Target, the probable GTP-binding protein EngB from an alphaproteobacterium: MARFNLCEFTAGVNRHDALPPYSLPEVAFAGRSNVGKSSLINAVLGKRDLARTSQTPGRTRQLNFFRIDETFFVVDLPGYGFAEASKRDIKQWTQLTRDYLCGRPTLRRVFLLLDARRDKINEDDQAWMTMLDESAVTYQCVLTKVDKVTQAHHQMRIEQLQAVLRRHPAALPEIISTSSDDGTGLDVMRSTIFSVSRY

Starting minibinder, 77 residues: HLTEEEKKKRAAREFEGDVLLQLMEEIDATTDKENRMRLKKMARAVHEAGKDLDLDTMPNFIKMLDESLELIKEVRQ

This is the structural model for those sequences.
Amino acid sequence: MARFNLCEFTAGVNRHDALPPYSLPEVAFAGRSNVGKSSLINAVLGKRDLARTSQTPGRTRQLNFFRIDETFFVVDLPGYGFAEASKRDIKQWTQLTRDYLCGRPTLRRVFLLLDARRDKINEDDQAWMTMLDESAVTYQCVLTKVDKVTQAHHQMRIEQLQAVLRRHPAALPEIISTSSDDGTGLDVMRSTIFSVSRY
Amino acid sequence: HLTEEEKKKRAAREFEGDVLLQLMEEIDATTDKENRMRLKKMARAVHEAGKDLDLDTMPNFIKMLDESLELIKEVRQ
């Protein structure tokens, strides 16, 4: 059973020149605003308030680095698809994220979170898949909030994603299904992170 | 029914897909930071070159795909 003992916030980065020097392996989390990203990160790491959800529209978006057991980083990427963000802010934030994705040889995987409750893969999600492909960053899709849907809807989302991911060279085919509320998939997430963060 | 141009473009797209999958597999497997960046840069170049593929650019694109396979072999040593 994989466990994480020491989890430390080390940096909040909103400019390219403030990215910490790369050193340890990194895994990153991406997803639309309100997909449950902060809740999932906290649940996976066994912490209550390590990753915080922004509730204020238009706040400065940043990458948050958390060092885990002195052996790897979890990187919390800014949520996307925020309706009240200006086009200028979205452009600056996208460029910072793209600079991170392209410039980090230590980044081992991005977990791209998708809300199980939706019935389609959103245009923003598809744009992220393309950006990850073009940045040559391996990613794995994670369904969130699976406790909120029927088994039939859950299966439909899995099949829908599998069909789309076949066309995406950087995508891993395996999808992880999770719920931070009831703990579904948390052990799978922890084991996956532990495996990917080792050399 | 496909023209000869369409057949050549389809073959190049299939080769591109295979090479990109191999690049991503090696990127995922390689722990050396310098080699990972070399592989990532090659994959990004392949994506960019493939956006506007036509008969005039195809020979250089095929050469780039061949170079990608050679880089994969080099990194595996």

The site consists largely of target loops around P105, A136 and P169, bordered by helical residues such as C102 and E134. Binder helix 1 lies against P169 and reaches R109, while helix 2 runs from P105 to E134. Y22, S23 and all residues numbered above 100 belong to the target; the rest are the binder's.

All structures are computed, and each effect reflects how a predicted interface is rated, not a measurement. Each variant is built on the incumbent, the best design so far.

## Variant 1: K33I, R36Q

K33 touches target Y22, P105 and T106 and hydrogen-bonds to the S23 backbone; R36 bonds to the P105 backbone. The mutations are predicted to render the binder far less potent. I33 retains only P105 and Q36 scarcely reaches the target, suggesting that the shorter side chains cannot anchor this end of helix 2.

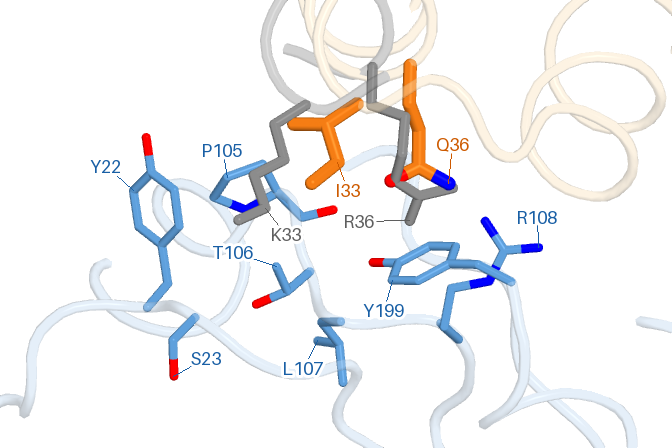
K33I and R36Q near Y22, P105 and R108, with old side chains gray, new ones orange and target residues blue. Dashes in these pictures mark polar contacts in a single prediction; the discussion ignores those that don't recur across predictions.

## Variant 2: M24Q, K33L, R44Q, H47Y

M24 rests on target A136, V137, P169 and A170, K33 on the P105 loop, R44 on C102 and S135, and H47 on D133 and E134. Against the incumbent, this variant loses heavily on predicted affinity. Its placement is uncertain, so no single mutation can be blamed.

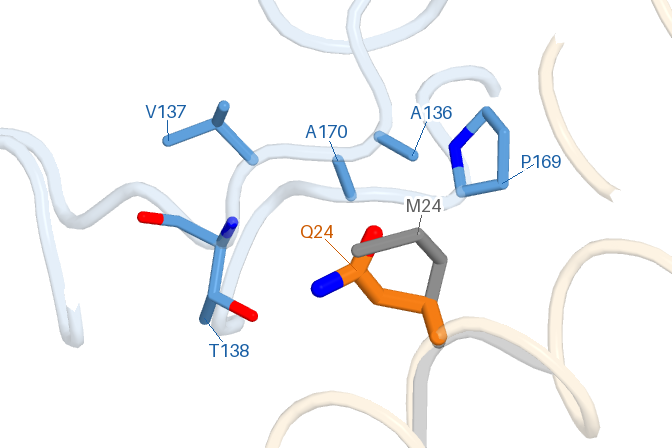
M24Q, overlaid on the earlier pose, near A136 and P169.

## Variant 3: L20I, M24S

L20 and M24 both contact target P169. With these mutations, binding is likely to be much poorer. No reliable pose emerges; a branched isoleucine and a small serine may cover this nonpolar patch badly.

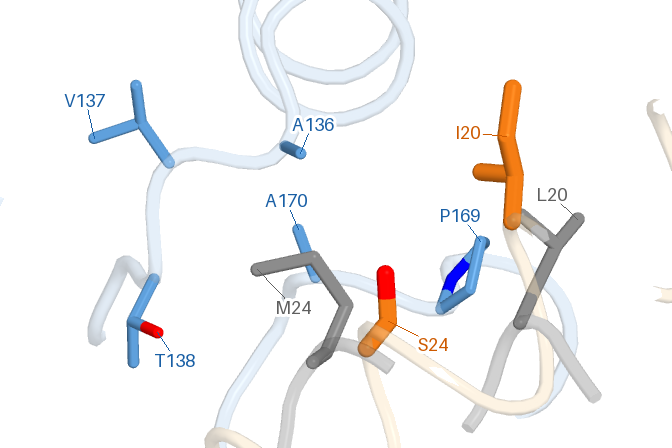
M24S and L20I near V137, P169 and A170.

## Variant 4: K40L, H47K

K40 hydrogen-bonds to the target backbone at L101, S135 and A136, and H47 does so at D133. The predicted effect on binding is strongly detrimental. The pose is unresolved, but leucine cannot donate lysine's side-chain hydrogen bonds, a plausible cost.

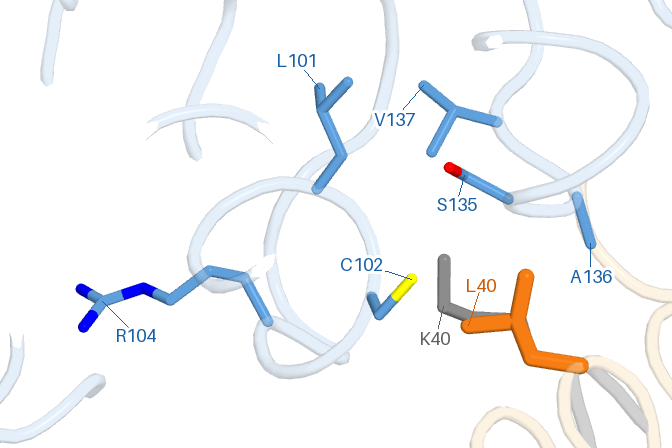
K40L, overlaid on the earlier pose, near L101, S135 and A136.

## Variant 5: M24Y, D28W, M37L, A43W

M24 covers target A136 and P169, D28 pairs with R109, M37 touches G103 and P105, and A43 grazes A136. The mutations render the binder much less potent in the prediction. No dependable complex forms, perhaps because the aromatic rings crowd the interface.

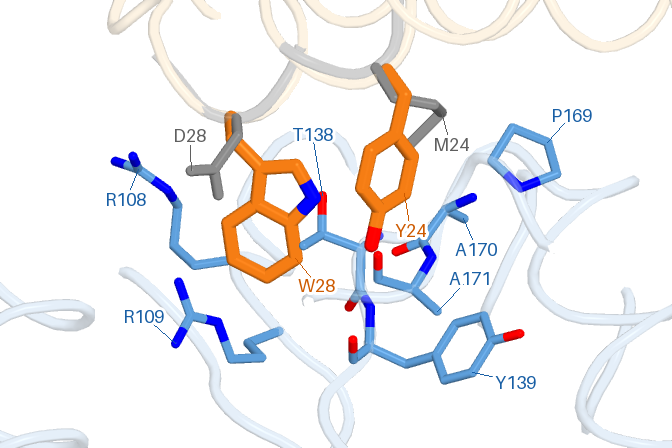
M24Y and D28W, overlaid on the earlier pose, near R109, T138 and P169.

## Variant 6: L20S, M37E, K40R, H47Y

L20 contacts target P169, M37 contacts P105, K40 bonds to backbone, and H47 lies on D133 and E134. This variant loses to the incumbent on computed affinity. R40 bonds to the R104 and A136 backbone and Y47 reaches P169, but S20 and E37 largely disengage. Lost nonpolar packing may outweigh the new contacts.

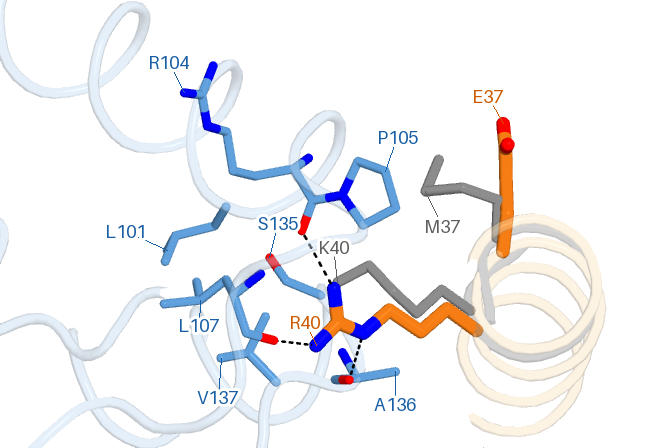
K40R and M37E near R104, P105 and A136.

## Variant 7: L20D, L21I, R36H, M37N

L20 and L21 lie against target P169, and R36 and M37 against P105. If these mutations are made, binding is expected to be far poorer. The binder has no settled position, possibly because packing is disturbed at both prolines.

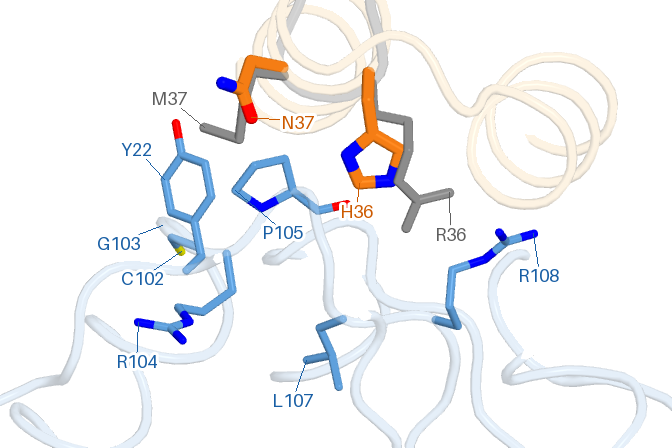
M37N and R36H, overlaid on the earlier pose, near G103, P105 and R108.

## Variant 8: K33Q, H47Q

K33 spans target Y22, P105 and T106, while H47 lies on D133 and E134. The modelled effect on binding is detrimental. Q33 touches only T106, and Q47 keeps the D133 hydrogen bond without the ring's packing. K40 also loses its bonds to S135 and A136, suggesting a looser helix 2.

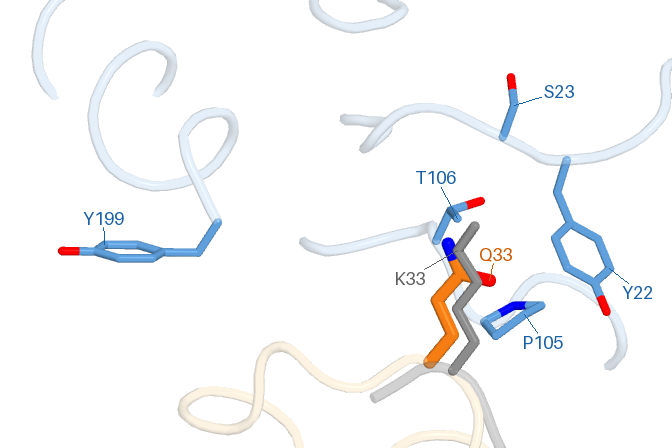
K33Q near Y22, P105 and T106.

## Variant 9: M24L, H47Y

M24 sits among target A136, V137, P169 and A170; H47 bonds to the D133 backbone. The pair is predicted to make the binder far less potent. L24 misses V137, and although Y47 reaches P169, the D28 salt bridge to R109 disappears. Branched leucine may seat helix 1 differently.

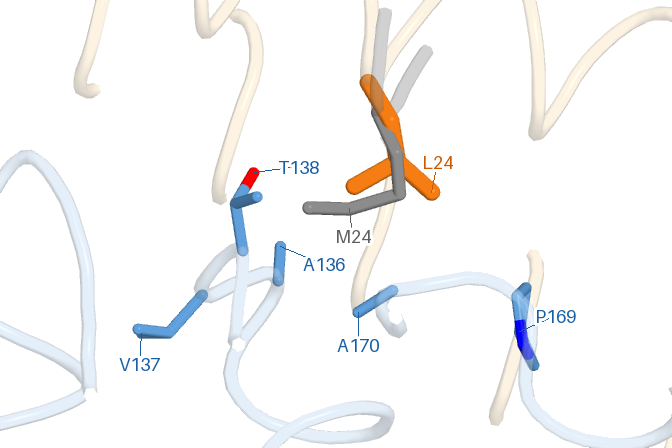
M24L near A136, V137 and P169.

## Variant 10: D28A, R36W

D28 pairs with target R109, and R36 bonds to the P105 backbone close to positively charged R108. Against the incumbent, predicted affinity falls sharply. A28 merely brushes T138, while W36 lies on R104 and P105. Relieving charge repulsion apparently cannot repay the lost polar bonds.

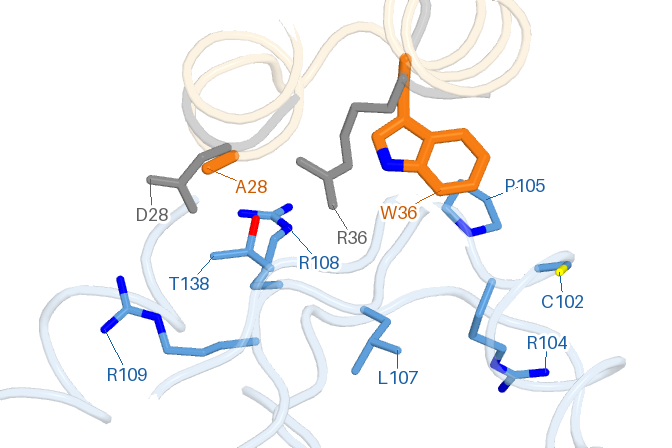
R36W and D28A near P105, R108 and R109.

## Variant 11: L20I, M24A, K33F, A43L

L20 and M24 meet target P169, K33 meets Y22, and A43 lies just by A136. With this set, binding is likely to be far poorer. The pose is uncertain; as in variant 3, L20I accompanies a much smaller residue 24, which may leave a gap.

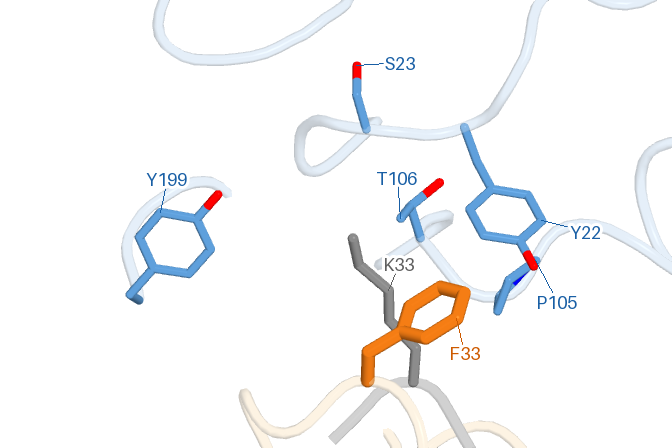
K33F near Y22, P105 and T106.

## Variant 12: K33N, H47Y

K33 reaches target Y22, S23 and the P105 loop; H47 contacts D133 and E134. The predicted effect on binding is favorable, and this variant becomes the incumbent. N33 touches only P105, Y47 extends to P169, and M24 shifts from P169 to T138. The larger ring may help, but H47Y also appears in losing variants, so the credit belongs to the pair.

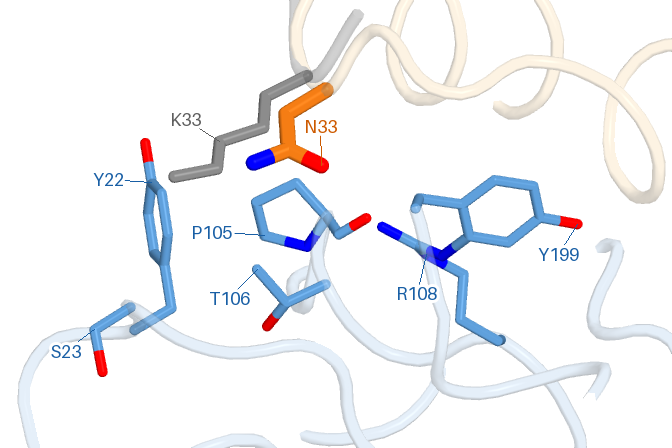
K33N near Y22, P105 and T106.

## Variant 13: L20P, M24L, T31K, M37G

L20 contacts target P169, M24 the A136 region, T31 contacts Y199, and M37 contacts G103 and P105. The mutations are expected to render the binder much less potent. P20 and G37 mostly lose contact, K31 brings positive charge near R108, and the D28 salt bridge is lost. Proline and glycine probably also destabilize their helices.

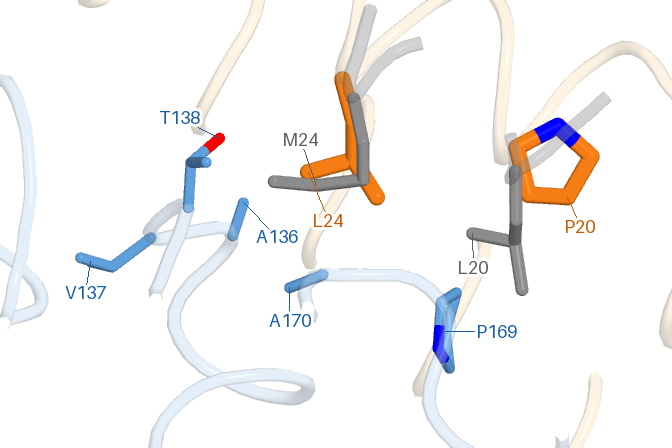
M24L and L20P near A136, P169 and A170.

## Variant 14: G17L, M24N

G17 has no lasting target contact, while M24 touches A136, V137, T138 and A170. Against the incumbent, this variant loses on predicted affinity. L17 gains P169, but N24 touches only P169 and A170, and Y47 leaves P169. Here the added packing seems not to cover the losses.

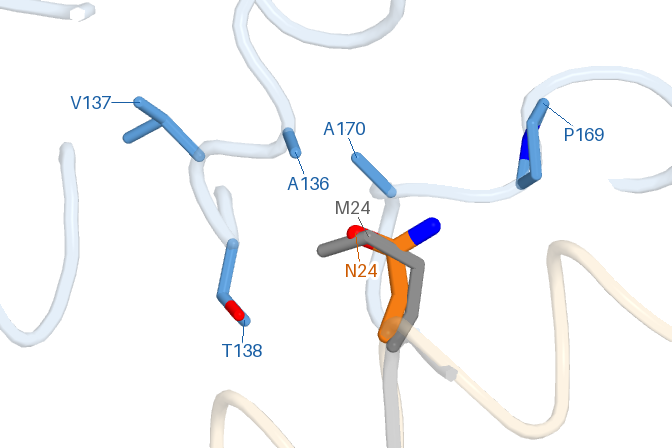
M24N near A136, P169 and A170.

## Variant 15: T31I, E48K

T31, in the binder's loop, touches target Y199, and E48 lies near the like-charged E134. If both are mutated, binding is likely to be much poorer. No trustworthy pose results, and the contacts do not explain why an apparently helpful charge reversal fares so badly.

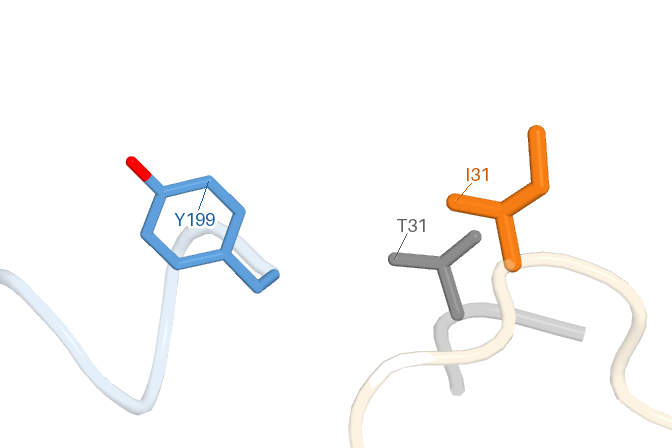
T31I beside Y199.

## Variant 16: T31I, K40R

T31 rests on target Y199; K40 bonds to the L101 backbone and touches A136. The computed effect on binding is strongly detrimental, and the placement is again uncertain. Arginine may fit lysine's niche poorly, though neither variant containing K40R isolates it.

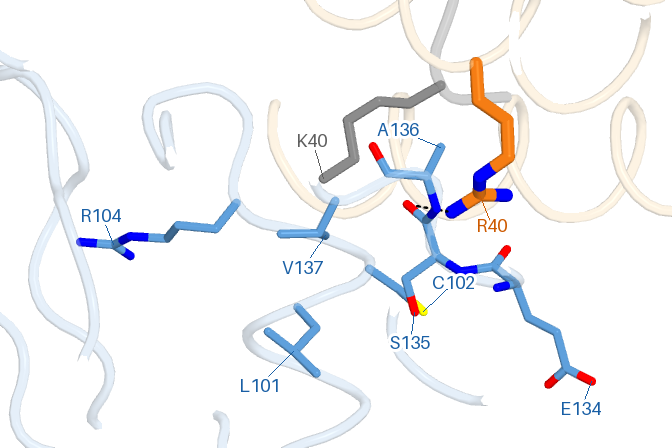
K40R near L101, S135 and A136.

## Variant 17: G17L, M24N, T31I, R44Q

G17 stands clear of the target, M24 covers A136 through T138, T31 touches Y199, and R44 lies on C102 and S135. The mutations are predicted to render the binder more potent, and this variant becomes the incumbent.

L17 contacts R167 and P169, and N24 contacts P169 and A170. I31 keeps Y199 and adds a backbone hydrogen bond with R108. Q44 bonds to the C102 and S135 backbone, while R36 and K40 gain bonds to L107 and A136, respectively. Only T31I and R44Q separate this design from variant 14, so together they reverse its outcome, perhaps by seating helix 2 more snugly. Neither is tested alone.

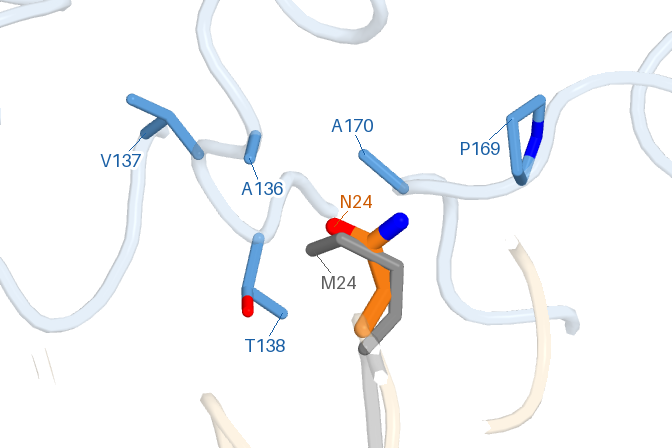
M24N near T138, P169 and A170.

## The resulting design

Variant 17 is the best overall, carrying G17L, M24N, T31I, K33N, R44Q and H47Y. Its modelled interface is confident, and its predicted binding is far better than that of the starting design.

Final sequence: HLTEEEKKKRAAREFELDVLLQLNEEIDATIDNENRMRLKKMAQAVYEAGKDLDLDTMPNFIKMLDESLELIKEVRQ

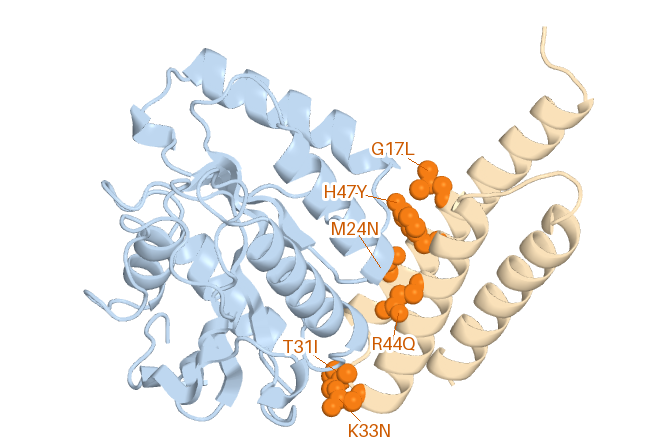
The final complex, with the target pale blue, the binder pale orange and mutated side chains as orange spheres.

## What the target wants

The predictions favor nonpolar cover for the target's prolines: binder L17, L20 and L21 on P169, and M37 on P105. They also favor hydrogen-bond donors for its exposed backbone, with R36 at P105 and L107, K40 at L101, S135 and A136, and Q44 at C102 and S135. Complementary charges pair E14 with R167, D28 with R109 and K51 with E134, while I31 rests on Y199 and the Y47 ring on D133 and E134.

The predictions argue against replacing L20, D28, R36, M37 or K40, and against crowding the interface with tryptophans or placing proline or glycine in the contact helices, although all these mutations are tested only alongside others. Asparagine suits positions 24 and 33 in the final combination, but context matters: G17L, M24N, T31I, R44Q and H47Y each appear in losing variants as well.